The target was a MerR family DNA-binding transcriptional regulator from Pseudomonadota.

Target sequence: MTQLFTVTELAGLLDITPRAIRFYEQKGLINPRRAGKTRVYTHRDKARLQLILRGKRLGFSLTEIGEYLDLYEVDRTQTSQLQLLQEKVTERIELLEAQQRDLQQTLSELHDVRDQVERAMAERTPVAGKQSGDGKADSDAA

Starting minibinder sequence: SDDDEVLAEMRKELLEEYGEEFTDEELRGIFKMIRDIGFDPREIYERVKNDPELMRKHIGFLKFLRAILAQ

Folding the sequences together gives this model.
Amino acid sequence: MTQLFTVTELAGLLDITPRAIRFYEQKGLINPRRAGKTRVYTHRDKARLQLILRGKRLGFSLTEIGEYLDLYEVDRTQTSQLQLLQEKVTERIELLEAQQRDLQQTLSELHDVRDQVERAMAERTPVAGKQSGDGKADSDAA
Amino acid sequence: SDDDEVLAEMRKELLEEYGEEFTDEELRGIFKMIRDIGFDPREIYERVKNDPELMRKHIGFLKFLRAILAQ
Repeated sequence: MTQLFTVTELAGLLDITPRAIRFYEQKGLINPRRAGKTRVYTHRDKARLQLILRGKRLGFSLTEIGEYLDLYEVDRTQTSQLQLLQEKVTERIELLEAQQRDLQQTLSELHDVRDQVERAMAERTPVAGKQSGDGKADSDAA
Repeated sequence: SDDDEVLAEMRKELLEEYGEEFTDEELRGIFKMIRDIGFDPREIYERVKNDPELMRKHIGFLKFLRAILAQ
């Protein structure tokens, strides 16, 4: 079951002030959600606060505790940048693959046209002259 | 049960590669604490075991959590 706390409820449970909770939030050590304009705290937030308070009691600095709490966070900024890069690379790959298919289709059509021309030239044995009226055997350019 | 394999592997690696001795009881309590703060300790171990720098930082956290458990 998901349990939610107000700042007053959580402060009471942990025997600290609501201001202390907001201080830890300002330091980035917890990140509560919003229900409208009201901050709501989860069991995860409570457990992180408990860990902060117990670590402080043992003499660990907030800097050390903060580094531990952040150690396993997926880097949201780096993840967002990697996701954007992945999307851009994927879009470029798809564009190039479409261009490759178009190129292959164009080449196939040109090969077919060339084959048709070659067959027409072969059927017009030299007696009929050059195609088209023609008269330029050597001028068919590439 | 699934934790049992990861805990055994992690305990062995901590001792043999890093010289850090943790008991099974300690590691189970640490896993519970890591889950309570919103992380999957099995996923974390898979990520850190391939990165010695990150593993050393992870060991620092494991020692921190052990100290909290000893309270």

All structures and binding effects here are model predictions, and experiments might show otherwise.

The first candidate carried F39W, R56E and G60E, which together were predicted to make it bind better than the starting design. In a binder loop, F39 had packed against target Y72 and E73. The larger W39 also reached target L69 and D70 and, unlike phenylalanine, could donate a hydrogen bond, which it made to E73. Binder E56 made no steady contact and E60 only grazed target Y68, so the tryptophan was the likeliest contributor, though it was not tested alone. This candidate became the reference, the design to be modified and compared against.

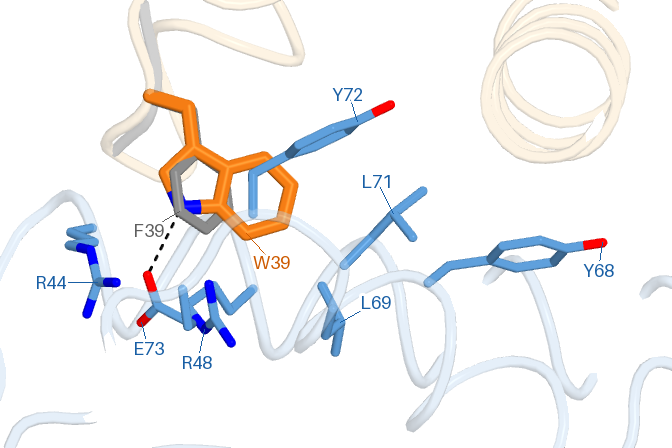
F39W near target L69, Y72 and E73, with the old side chain in gray, the new one in orange and target residues in blue. Here and below, any dashes link polar atoms that lie close in one sampled model; the discussion ignores those that don't recur across predictions.

For M33Q, D36E, F61S and L65F versus the reference, the predicted advantage lay heavily with the reference. The candidate could not be placed reliably on the target. In binder helix 4, F61 had packed against target Y68, L71 and Y72, and L65 against target L51, whereas M33 and D36 were peripheral. A small, polar serine probably could not replace the ring at 61, and phenylalanine may have crowded position 65.

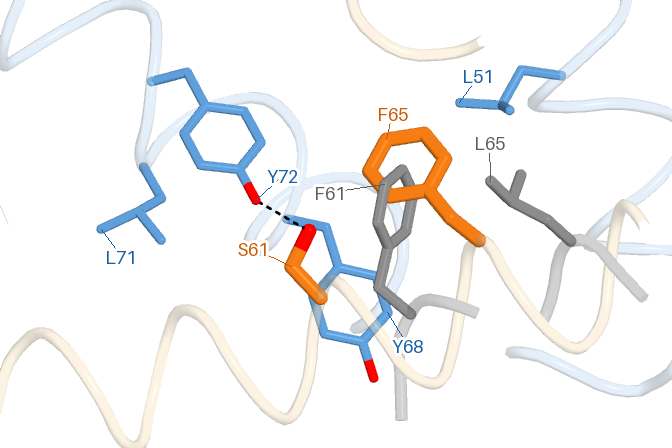
F61S and L65F with target L51, Y68, L71 and Y72.

With E13Q and R42E, the binder's modelled hold on the target tightened. Neither position, in binder helices 1 and 3 respectively, touched the target steadily before or after, and binder V48 lost its packing against target Y72. The contacts therefore did not explain the gain. Both substitutions were carried into the new reference.

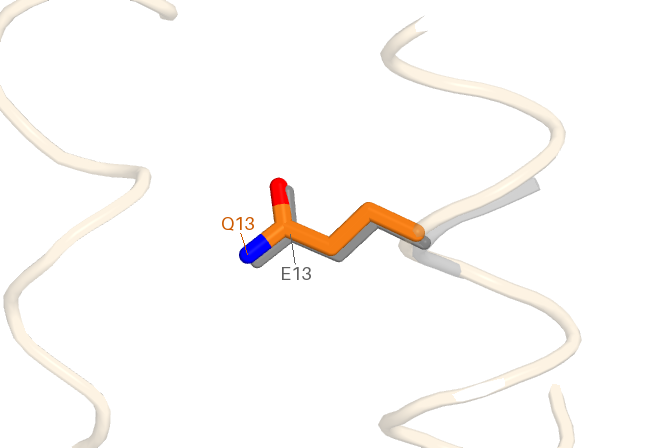
E13Q, with no target residue close enough to be drawn.

The pairing of I34L and W39F was a setback for predicted binding. Binder position 34 made no steady contact in either form. W39 had spanned target L69, D70, Y72 and E73, with hydrogen bonds to E73 and the Y72 backbone, but F39 kept only the packing on Y72. Binder I37 also lost its backbone hydrogen bond to target R44. New contacts from binder R47, L54 and K57 apparently did not compensate, and the reference was retained.

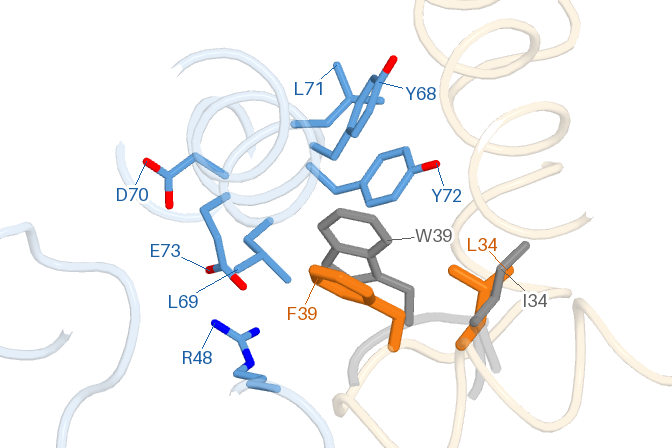
W39F and I34L with target L69, D70, Y72 and E73.

Computationally, the candidate carrying H58L and Q71R bound far less favorably than the reference, with no dependable docking arrangement. In binder helix 4, H58 had both packed against and hydrogen-bonded to target Y72, a bond that a leucine side chain cannot make. The binder's terminal Q71 had rested on target L58, and arginine there may have been repelled by the nearby target R54 and R57.

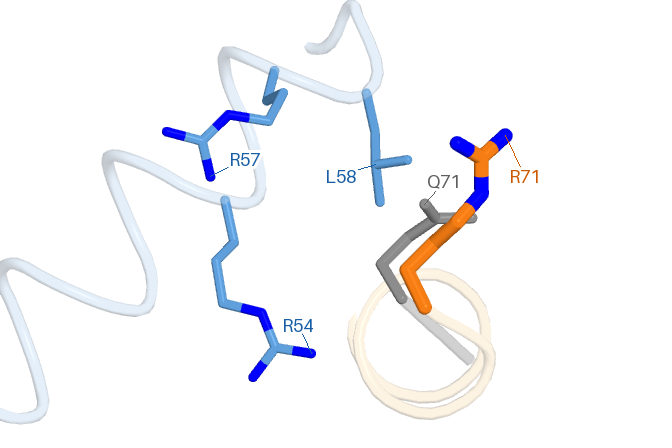
Q71R with target R54, R57 and L58.

The candidate with I44V, E60N, F61M and A67L was predicted to bind about the same as the reference. Binder V44 still packed on target Y72, and M61 preserved the phenylalanine's contacts with target Y68, L71 and Y72, suggesting that a flexible nonpolar chain could stand in for the ring. Binder N60 remained marginal. Binder L67 gained packing on target F60, while W39 lost its hydrogen bond to target E73 and formed one to the L69 backbone. None of these substitutions was kept.

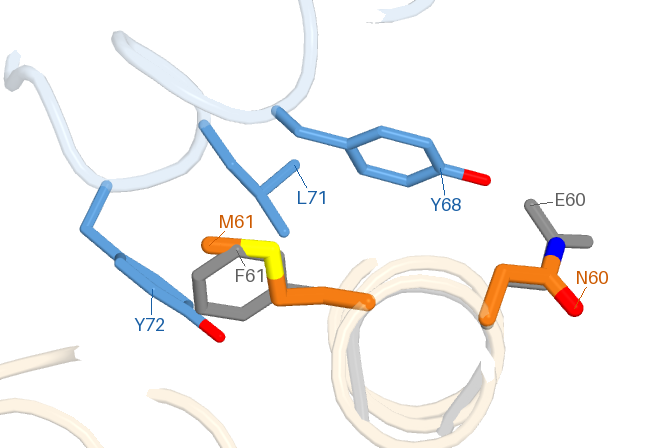
F61M and E60N with target Y68, L71 and Y72.

Introducing M33Y, I37H, E60Y and F61K made the binder bind much worse in the model, and its position on the target became uncertain. In binder helix 2, I37 had packed against target A47, R48 and L51 while its backbone hydrogen-bonded to R44 and R48. The more polar histidine may have suited that spot poorly, and lysine at binder position 61 would have brought a charge against aromatic and aliphatic surface. Both tyrosines replaced residues with little contact.

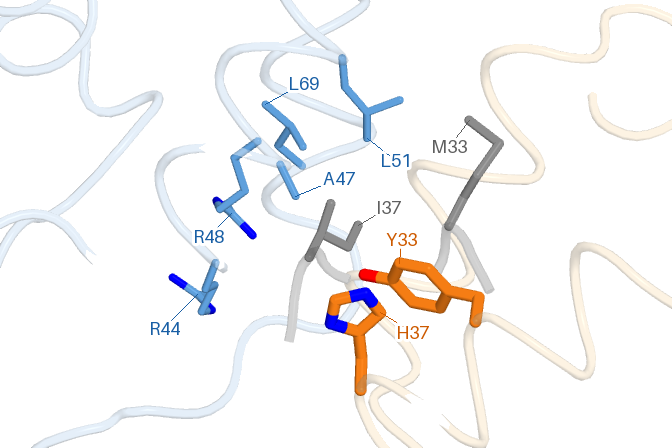
I37H and M33Y, laid onto the earlier design's pose, with target R44, A47, R48 and L51.

Between the candidate with M10L, E20L, E43P and E46Q and the reference, the computed advantage went to the candidate. These binder positions, in helix 1, a loop and helix 3, had no lasting contact with the target before or after. The substitutions removed negative charge and may have influenced the binder's own fold, but the contacts offered no explanation. This candidate became the reference.

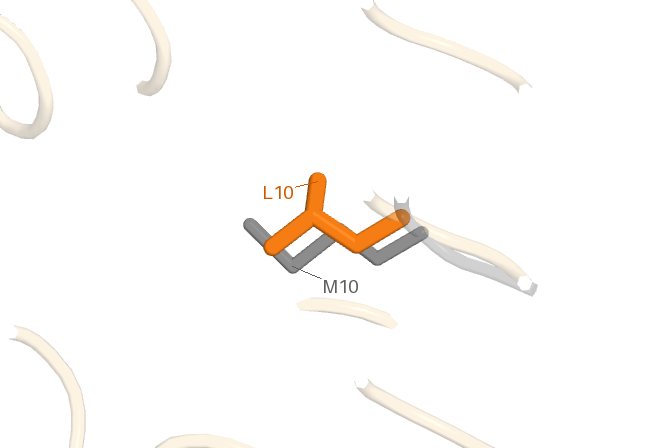
M10L, which has no target residue near enough to be shown.

Under W39K, I44F, H58Y and F61Y, the predicted hold on the target was far looser, and no trustworthy binding mode emerged. Each of the original binder residues had packed against target Y72. Lysine removed the broad ring that covered target L69 through E73, while the other substitutions all added bulk around the same tyrosine, plausibly overfilling the site.

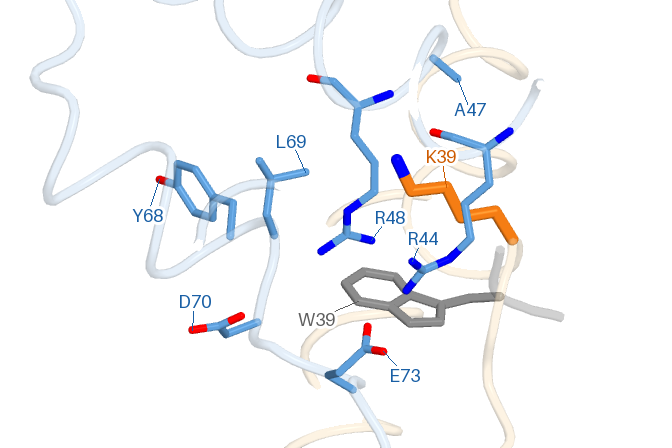
W39K, superimposed on the earlier design's pose, with target Y68, L69, D70 and E73.

The combination of W39F, H58Y and F61W was a large setback in the calculations. Binder F39 packed only on target L71, and Y58 had no steady contact where histidine had bonded to target Y72. Binder W61 retained target Y68 and L71 and gained a hydrogen bond to the target E67 backbone, but it too left Y72. The loss of that tyrosine from all three positions was a likely cause.

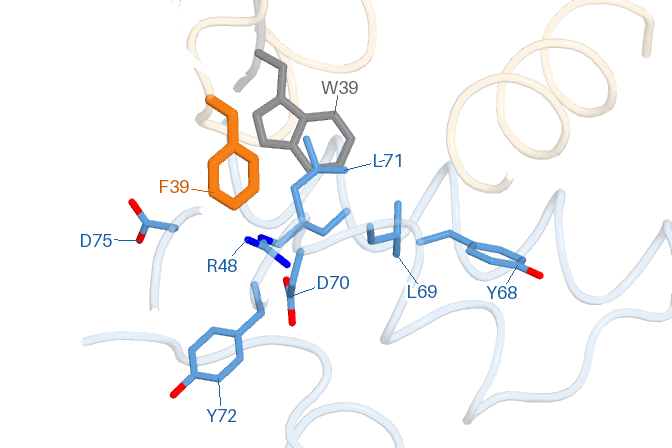
W39F with target L69, D70, L71 and Y72.

With L7I, W39F and E60G, the binder's computed binding compared very unfavorably with that of the reference. Binder F39 lacked the tryptophan's hydrogen bonds and shifted to pack on target R48, Y72, E73 and R76. Binder R47 gained a salt bridge to target D75, but I37 lost its backbone bond to target R44 and F61 its packing on target L71. Binder position 7 stayed out of contact and position 60 stayed marginal, although glycine could have destabilized helix 4.

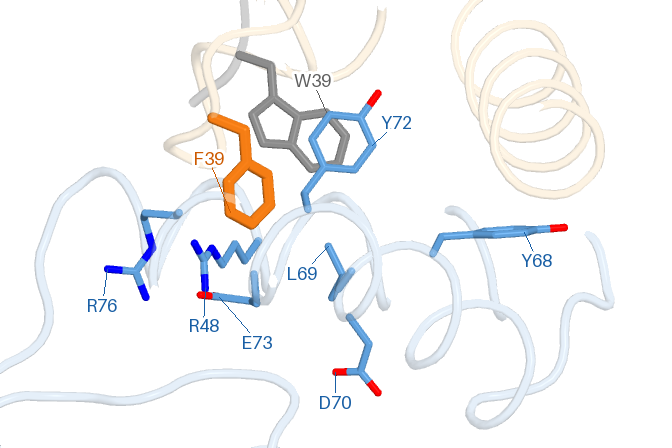
W39F with target R48, Y72, E73 and R76.

Against the reference, the candidate bearing F61Y, F64Y and L65Q was expected to bind much more weakly, and its placement was unreliable. Binder F64 had sat against target G55, F60, I65 and Y68, a largely nonpolar patch, flanked by binder F61 and L65. Each substitution added a polar group to this face of helix 4, and burying those groups without hydrogen-bonding partners would probably have been costly.

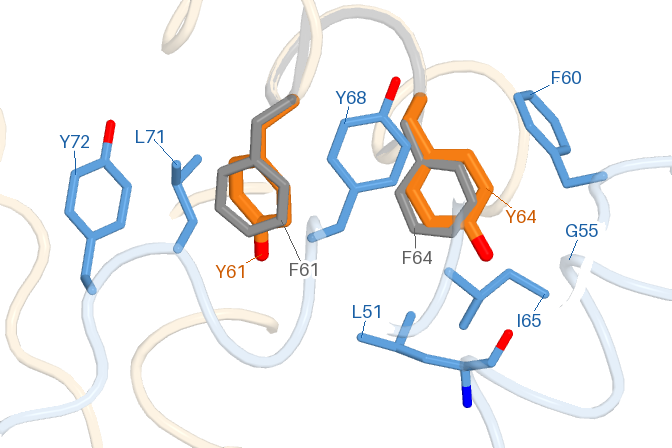
F64Y and F61Y, laid onto the earlier design's pose, with target G55, F60, I65, Y68 and Y72.

Together, I37T and Q71Y made predicted binding far worse and left the complex poorly defined. Threonine offered less nonpolar surface than binder I37 had presented to target A47, R48 and L51. Binder Q71 had hydrogen-bonded to target R54 and packed on target L58, a role that a rigid, bulky tyrosine may have been unable to fill.

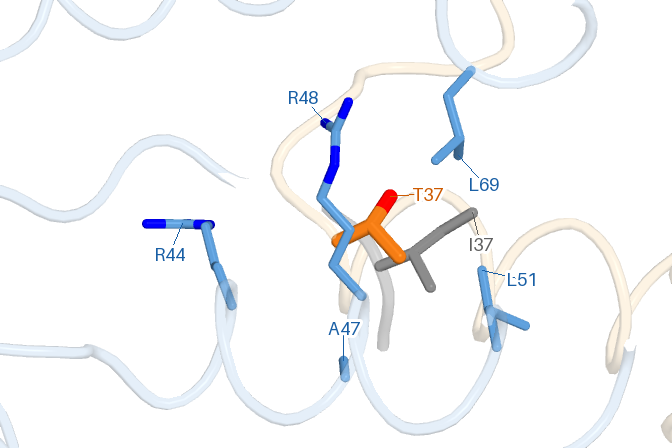
I37T with target R44, A47, R48 and L51.

For I37L, F61W, L65I and Q71R, the modelled comparison strongly favored the reference. Binder L37 still packed on target A47 and R48 but lost L51 and the backbone bond to R48, suggesting that the shape of the side chain mattered as well as its hydrophobicity. Binder R71 stayed on target L58 without bonding to R54. Binder W61 and I65 kept their packing partners, and W61 added a bond to the target Y68 backbone, but W39 lost target L71 and its bond to the Y72 backbone.

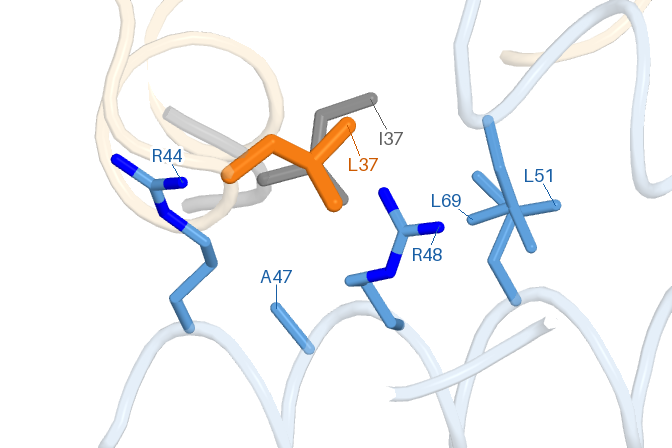
I37L with target R44, A47, R48 and L51.

The substitutions M33Y and Q71N greatly loosened the binder's predicted hold. Binder Y33 packed on target L51 and hydrogen-bonded to its backbone, where methionine had made only glancing contact. Binder L65, however, lost L51, perhaps displaced by the tyrosine, and W39 lost target D70 and L71. The shorter N71 no longer bonded to target R54 and merely brushed R57 and L58.

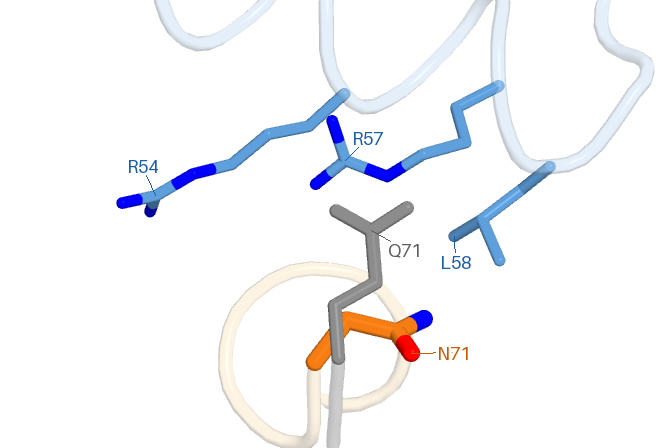
Q71N with target R54, R57 and L58.

The set of F64W, L65N and L69V amounted to a major predicted setback, with no well-supported complex. Tryptophan may have been too large for the site of binder F64, between target G55, F60, I65 and Y68. Asparagine removed the nonpolar side chain that binder L65 had laid against target L51, while binder L69 had only skimmed target R54.

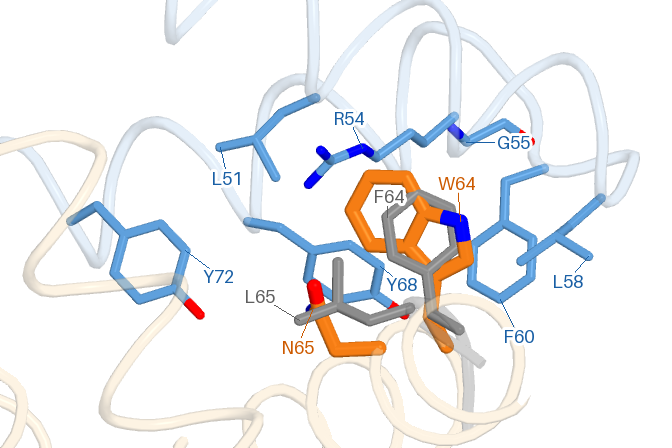
F64W and L65N with target L51, G55, F60 and Y68.

The best design overall was the eighth candidate, which combined M10L, E13Q, E20L, F39W, R42E, E43P, E46Q, R56E and G60E. It was predicted to bind far better than the starting design, through a confidently modelled interface.

Final sequence: SDDDEVLAELRKQLLEEYGLEFTDEELRGIFKMIRDIGWDPEPIYQRVKNDPELMEKHIEFLKFLRAILAQ

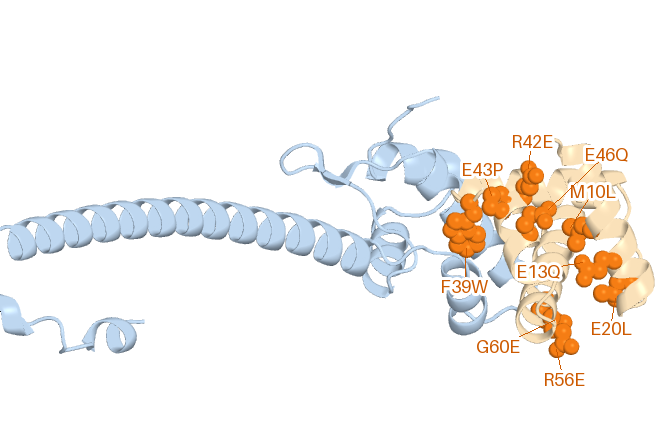
The final complex, with the target in pale blue, the binder in pale orange and side chains that differ from the start as orange spheres.

Because substitutions were always made in groups, preferences at single positions remain inferences. The predictions favored a binder that surrounds target Y72 with W39, I44, H58 and F61. Tryptophan at 39 provided both a broad ring and hydrogen bonding, and histidine at 58 a compact ring that bonded to the tyrosine. Nonpolar side chains suited 44 and 61, where valine and methionine were tolerated together. Along the neighboring target helix, the predictions favored binder I37 against A47, R48 and L51, F64 against G55 and the nearby F60, I65 and Y68, L65 against L51, and I68 against L51 and R54. At binder position 71 they favored glutamine, neutral and long enough to bond to target R54.

The changes to avoid, on these predictions, were replacing W39 or H58, placing polar or bulkier side chains at 61, 64 or 65, and exchanging I37 or Q71, even for close relatives. Apart from F39W, the retained substitutions lay at or beyond the edge of the interface, so the predictions favored preserving this core while varying the rest of the binder.